User: What is the target, and where does the binder sit?

Advisor: It is a Bacillus endonuclease, possibly a single domain of it. The binder, a nanobody, covers a mostly helical site with flanking loops, where aromatic and aliphatic side chains lie among polar and charged ones. All structures and outcomes here come from comparing computed models, not from measurements.

User: Here are the sequences, each numbered sequentially rather than by an antibody scheme.

Target: MDGYQFEEFVAQLFQDMGYKTEVTSGSGDYGIDVIARRKGLNIGIQAKRYSDKVPNKAVQEVIAGIAFYNLDRGLVTTNNYYTKQAQNQAKSTNVLLWERDILQQKLREVYGDMQNLDKRE

Starting nanobody: QVQLQESGGGLVQPGGSLRLSCAASGFSSTPFMYGWVRQAPGEGREWVSAIFWDPVLIYYADSVKGRFTIARDNVKNTLYLLMDSLKSDDTAVYYCARKELPRGTPRSQHFYWGQGTQVTVSS

Folding the sequences together gives this model.
């Protein structure tokens, strides 16, 4: 249940960044929870809410998902942090890792500008 | 149905402290974003602080970092802003603002707003 809400949270964030988003519903999704699309860039996103650090398996799943969905880039995002092995594995791939601090920075970038709030009233 | 009601504003001297409260009612879901926005006279609105879905995902504006603390009480459905070391530049109307997570279908991306509470820092 909490994982589904985090997927919706991530999808809304990317929609507010200007992407068209699709939540894959988890079944047969090949490690991708959200697909975010815009001209010239299609991203497969795994949204992980863990009580502990996210392991390298998440990176492996996204690599497979990028290939299956024919996407340009992978992203794992979490409200936590990553293991060293996950960080090392991601360096050699087309998979970005957004840990808590990066997620907070993105939220500040997207929602710190009140002009977007005015346009949505 | 849904309502946000701020309280706790007032007149305080520089260096003083205040605690703002925002009571939420009528909401049925976890918020996407829940926080405080302020507007000084003749100025635009600015985010002061917010919690994004998970209480560990917190934003503070640089101008208040280290002086203000946001806190949420899920049992009372109340959001707080603890303001310490207040400066004259903190004088503004403070609004509670909340955005819901979407539920299954595209929804309005509007923020729900309270009526605001005045904070005045003056010697």
């Amino acid at each position: 249940m909490d994982g589904y809400q985090f997927e919706e949270f991530v999808a809304q964030l990317f929609q507010d960044m200007g992407y068209k988003t699709e939540v894959t519903s988890g079944s047969g999704d090949y490690g991708i929870d959200v697909i975010a699309r815009r001209k010239g860039l299609n991203i497969g996103i795994q949204a992980k809410r863990y009580s502990d650090k996210v392991p390298n398996k998440a990176v492996q799943e996204v690599i497979a998902g990028i290939a299956f969905y024919n996407l340009d880039r992978g992203l794992v995002t979490t409200n936590n942090y990553y293991t060293k092995q996950a960080q090392n594995q991601a360096k050699s791939t087309n998979v970005l890792l957004w840990e808590r601090d990066i997620l907070q920075q993105k939220l500040r970038e997207v929602y710190g500008d009140m002009q977007n709030l005015d346009k949505r009233e | 149905q849904v309502q946000l009601q701020e309280s706790g504003g007032g007149l305080v001297q520089p260096g003083g402290s205040l605690r703002l409260s925002c009571a939420a009612s009528g909401f049925s879901s976890t918020p996407f974003m829940y926080g405080w926005v302020r507007q000084a006279p003749g100025e635009g609105r600015e985010w002061v602080s917010a919690i994004f879905w998970d209480p560990v995902l917190i934003y503070y504006a640089d101008s208040v970092k280290g002086r203000f603390t946001i806190a949420r009480d899920n049992v009372k459905n109340t959001l707080y802003l603890l303001m310490d070391s207040l400066k004259s530049d903190d004088t503004a109307v403070y609004y509670c603002a909340r955005k819901e997570l979407p539920r299954g279908t595209p929804r309005s991306q509007h923020f729900y707003w309270g009526q605001g509470t005045q904070v005045t820092v003056s010697s």

Binder Tyr59, in CDR2, rests against target Arg108. Does Tyr59 to Asn undermine what the start does well?

Advisor: No, it is predicted to build on it, and becomes the reference, the best design so far and the basis for the next change. Asn59 still meets target Arg108 and adds a hydrogen bond to the backbone of target Gln104. Its short amide probably suits that spacing.

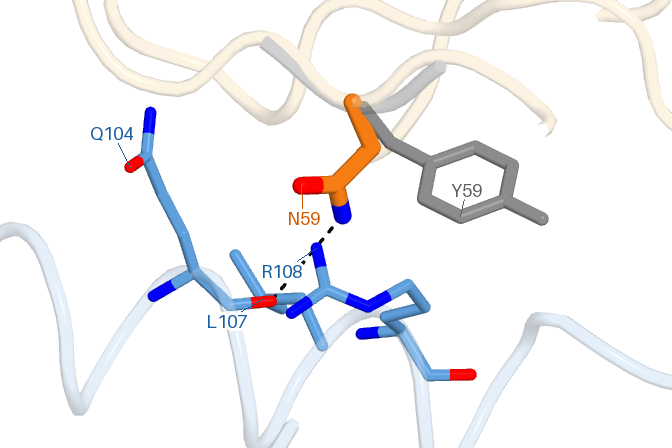
Tyr59 to Asn near target Gln104 and Arg108, with the old side chain gray, the new one orange and target residues blue. Dashes in these pictures mark polar contacts in a single prediction; the text follows the consensus of the predictions, so the two can differ.

User: Binder Trp53 in CDR2 touches target Met1, Gln5, Phe6, Phe9 and Arg49, while Leu101 in CDR3 touches target Gln5, Glu8 and Phe9. Would Trp53 to Tyr with Leu101 to Gly disrupt binding?

Advisor: No, predicted binding improves, and both changes enter the reference. Tyr53 hydrogen bonds to the target backbone at Tyr4 and Phe6 while staying against Phe9. Gly101 only grazes the target, but neighbouring Pro102 gains contact with target Tyr4 and Glu8. New bonds or a resettled loop could be responsible; this step cannot separate them.

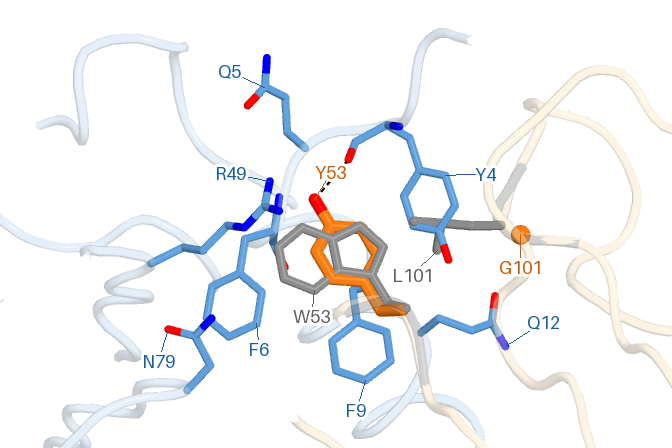
Trp53 to Tyr and Leu101 to Gly near target Tyr4, Phe6 and Phe9.

User: Binder Phe32, in CDR1, nestles against target Phe9, Gln12 and Tyr111. How does Phe32 to Trp compare with the reference?

Advisor: It probably underperforms, so Phe stays. Trp keeps those partners and reaches target Tyr4, but binder Pro102 loses target Glu8. The larger ring may crowd its surroundings.

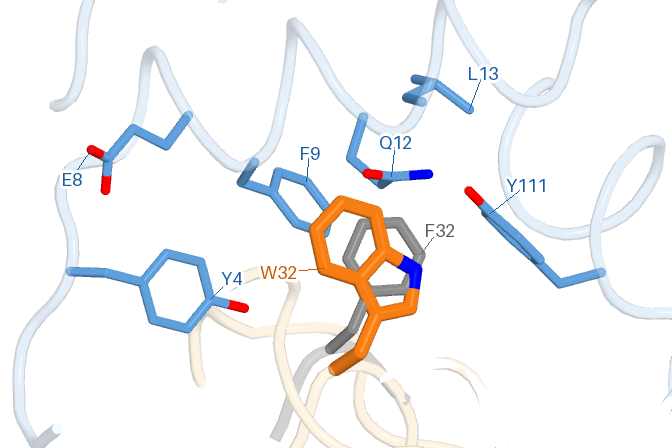
Phe32 to Trp near target Tyr4, Phe9 and Tyr111.

User: Binder Phe32 and Tyr53 both lean on target Phe9. Does Phe32 to Ser with Tyr53 to Gly make a stronger binder?

Advisor: No, it is predicted to be far weaker. The nanobody cannot be placed reliably, so its contacts are unknown. Removing both rings plausibly strips away central packing.

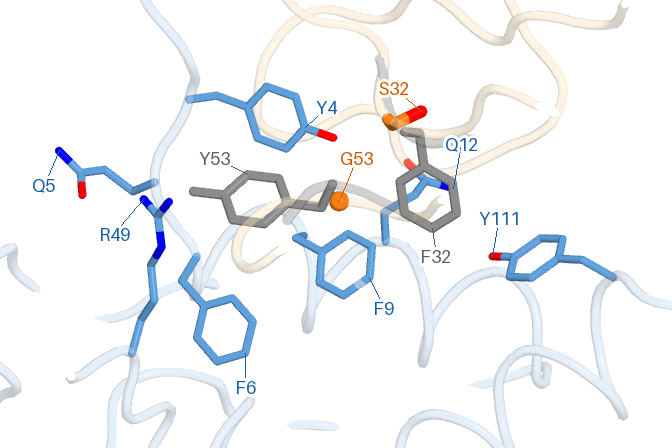
Phe32 to Ser and Tyr53 to Gly, overlaid on the reference pose near target Phe6, Phe9 and Tyr111.

User: Binder Asn59 bonds to the backbone of target Gln104. Does Asn59 to Arg undermine the reference?

Advisor: Yes, severely, in the prediction. Arg59 lies against target Arg108, but the bond to Gln104 disappears, as does one from binder Ile58. A long, positive side chain seems poorly suited beside another arginine.

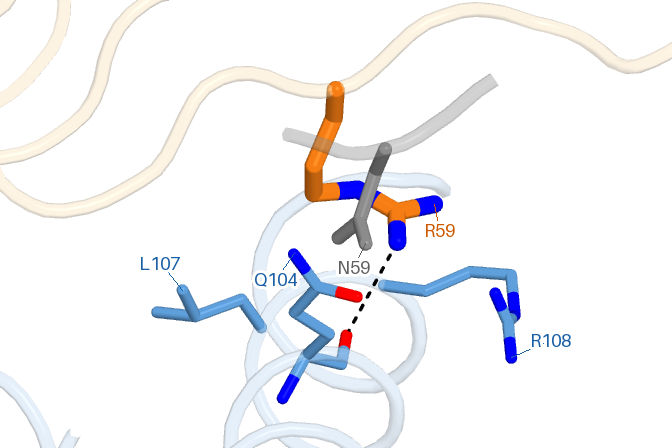
Asn59 to Arg near target Gln104, Leu107 and Arg108.

User: Binder Phe32 meets target Phe9, Gln12 and Tyr111, whereas Tyr112 in CDR3 just brushes target Arg120 and Glu121. Would Phe32 to Tyr with Tyr112 to Arg disrupt binding?

Advisor: Yes, modelled binding is badly disrupted, with no dependable arrangement. A buried hydroxyl or a positive charge near target Arg120 might be costly, but neither change is tested alone.

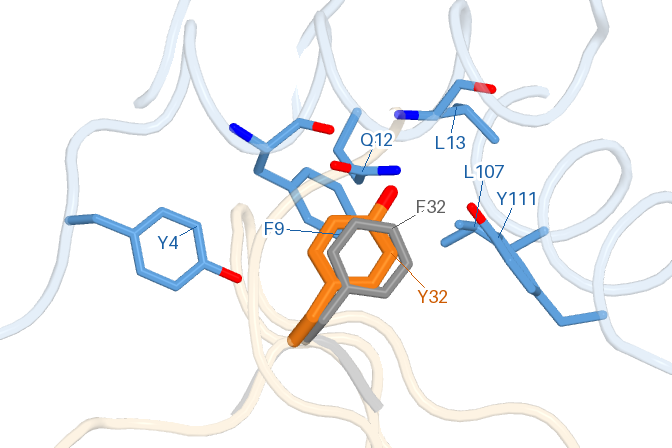
Phe32 to Tyr, overlaid on the reference pose near target Phe9 and Tyr111.

User: With that same Phe against target Phe9 and Tyr111, how does Phe32 to Val compare?

Advisor: It probably falls far below the reference, and its placement is uncertain. Valine is hydrophobic but short and branched, suggesting that this spot also needs a flat ring's reach.

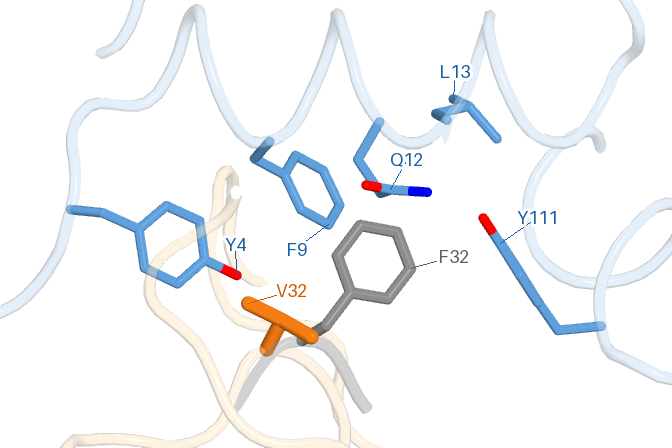
Phe32 to Val near target Phe9, Gln12 and Tyr111.

User: Binder Tyr53 bonds to the target backbone and lies against its Tyr4, Gln5, Phe6 and Phe9. Is the Tyr53 to Ser variant stronger?

Advisor: No, it is expected to bind far more weakly. Ser53 touches only target Tyr4, and elsewhere binder Val56 and Pro102 lose contacts. Serine has a hydroxyl too, but apparently cannot deliver it to the backbone or replace the ring's packing.

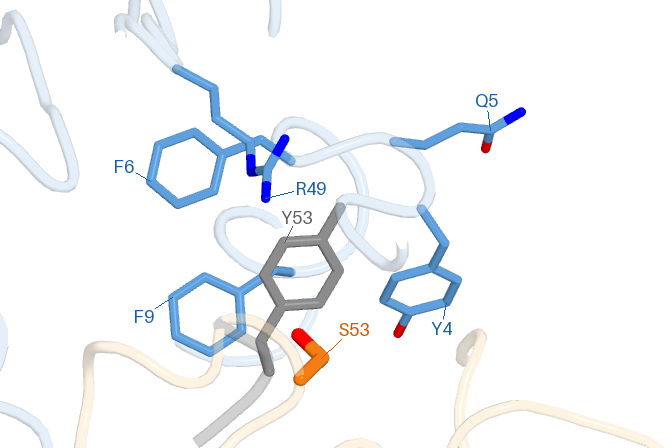
Tyr53 to Ser near target Tyr4, Phe6 and Phe9.

User: Binder Gly101 only skims target Tyr4. Does Gly101 to Lys undermine the reference?

Advisor: Yes, the prediction is far worse and gives no trustworthy pose. The loop may need glycine's compactness or flexibility, though the earlier leucine does fit, so lysine's charge could also matter.

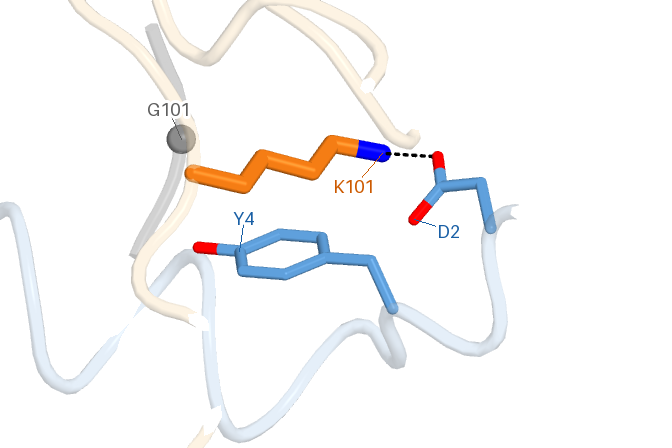
Gly101 to Lys near target Asp2 and Tyr4.

User: Binder Met33 in CDR1 contacts target Tyr111, and binder Phe111 in CDR3 contacts target Leu117. Would Met33 to Asp with Phe111 to Tyr disrupt binding?

Advisor: Yes, predicted binding suffers greatly, leaving the contacts unresolved. Both changes add polarity at hydrophobic contacts. Burying aspartate is generally expensive, but the blame cannot be divided here.

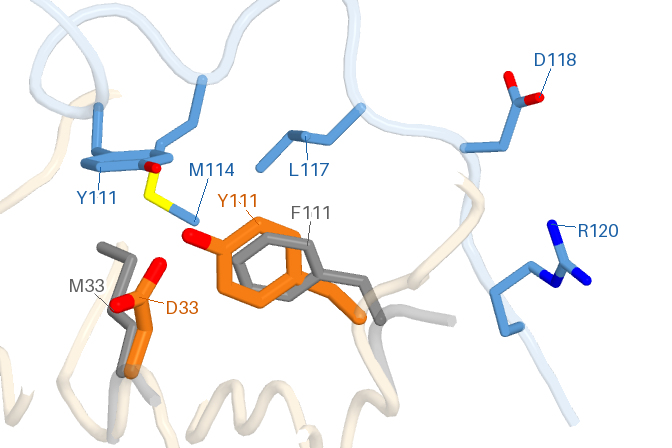
Met33 to Asp and Phe111 to Tyr, overlaid on the reference pose near target Tyr111 and Leu117.

User: Binder Thr30 in CDR1 sits against target Tyr4, while Arg107 in CDR3 has no consistent partner. How does Thr30 to Asn with Arg107 to Tyr compare?

Advisor: It probably underperforms by a wide margin. Asn30 scarcely reaches target Asp2, Gly3 and Tyr4, Tyr107 finds no steady partner either, and binder Asp54 loses its hydrogen bond to target Asn79. Looser packing or altered loop shape may contribute, and either change could be responsible.

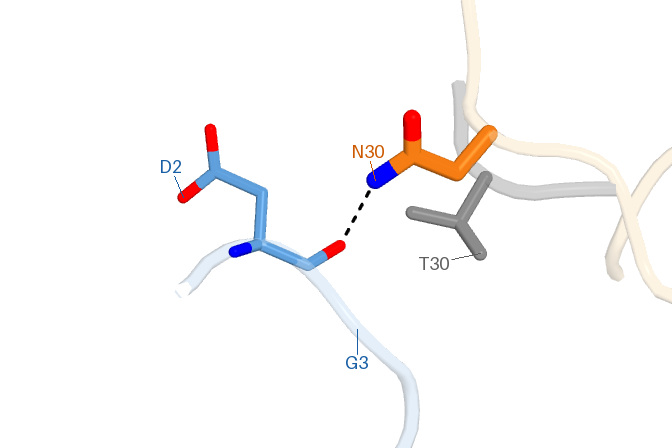
Thr30 to Asn near target Asp2 and Gly3, with the reference binder overlaid on the new pose.

User: Back at the binder ring beside target Phe9, Gln12 and Tyr111, is the Phe32 to Pro variant stronger?

Advisor: No, it is computed to be far weaker, without a convincing placement. Proline removes the aromatic surface and may also distort CDR1.

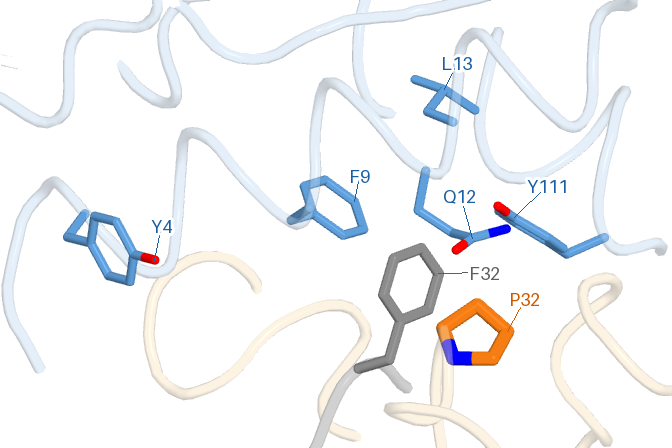
Phe32 to Pro near target Phe9, Gln12 and Tyr111.

User: Binder Ile58, in CDR2, hydrogen bonds through its backbone to target Gln104. Does Ile58 to Thr undermine the reference?

Advisor: No, it is predicted to improve on it and becomes the new reference. Thr58 keeps that bond. Binder Thr30 gains a backbone bond with target Asp2, and binder Leu57 meets target Gln104, while bonds from binder Tyr53 to target Phe6 and binder Val56 to target Gln104 disappear. This exchange does not clearly explain the gain.

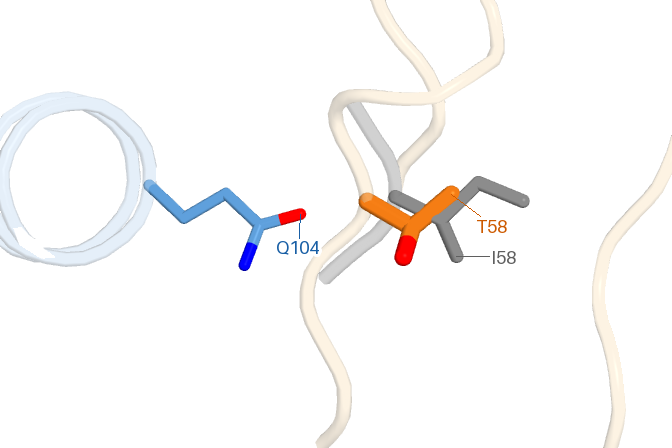
Ile58 to Thr near target Gln104.

User: Binder Asn59 now bonds to target Gln104 and touches target Arg108. Would Asn59 to Arg disrupt binding in this setting?

Advisor: Yes, predicted binding again drops sharply. Arg59 puts positive charge near target Arg108, which loses its hydrogen bond with binder Tyr60 and its salt bridge with binder Asp62. Repulsion and the missing Gln104 bond are likely causes.

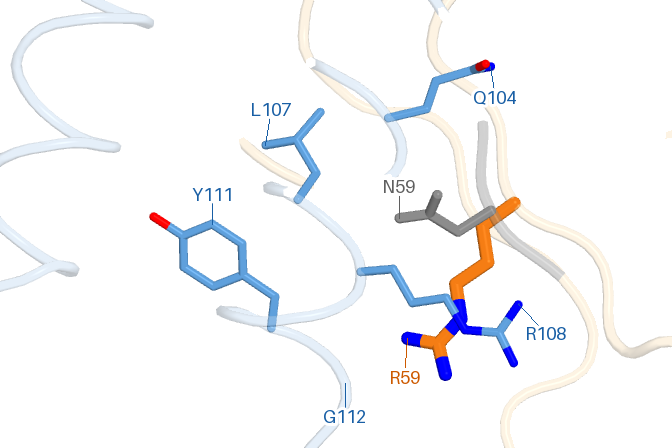
Asn59 to Arg near target Gln104, Arg108 and Tyr111.

User: Binder Tyr53 bonds to the backbone of target Tyr4 and also contacts target Gln5, Phe6, Phe9 and Arg49. How does Tyr53 to Phe compare?

Advisor: It probably underperforms the reference. Phe53 bonds to target Tyr4 through its own backbone but loses the packing, and binder Ser28 loses its bond to target Asp2. The hydroxyl may hold the ring in position.

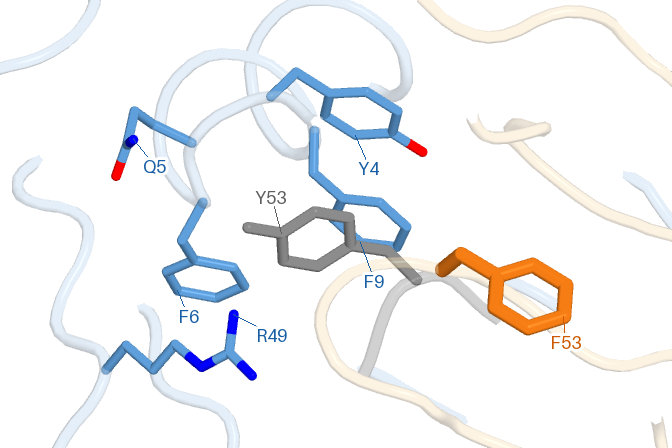
Tyr53 to Phe near target Tyr4, Phe6, Phe9 and Arg49.

User: Which design comes out best overall?

Advisor: The one carrying Trp53 to Tyr, Ile58 to Thr, Tyr59 to Asn and Leu101 to Gly, which is predicted to be far better than the start.

Its sequence is: QVQLQESGGGLVQPGGSLRLSCAASGFSSTPFMYGWVRQAPGEGREWVSAIFYDPVLTNYADSVKGRFTIARDNVKNTLYLLMDSLKSDDTAVYYCARKEGPRGTPRSQHFYWGQGTQVTVSS

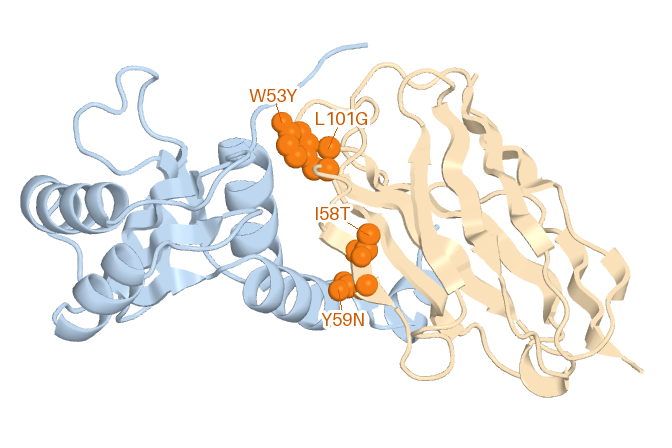
The whole complex, with the target pale blue, the binder pale orange and side chains that differ from the start as orange spheres.

User: What does this target want from a binder?

Advisor: The predictions favor two closely fitted binder rings around target Phe9. Position 32 prefers Phe over larger Trp or smaller Val and Pro. Position 53 prefers Tyr, which combines packing with hydrogen bonding to the target backbone. Beside target Gln104 and Arg108, they favor a short, neutral amide at binder position 59 and Thr at 58.

The modelled interface also uses hydrophobic contacts from binder Met33 and Phe52 to target Tyr111, and from binder Phe111 and Trp113 to target Leu117. Binder Asp54 and Asp62 pair with target Arg49 and Arg108, respectively. No step isolates these supporting residues.

The predictions argue against positive charge at binder position 59, Lys in place of Gly101, and shrinking either central ring. On the weaker evidence of paired changes, they also favor keeping binder Thr30 and leaving binder positions 33 and 111 nonpolar.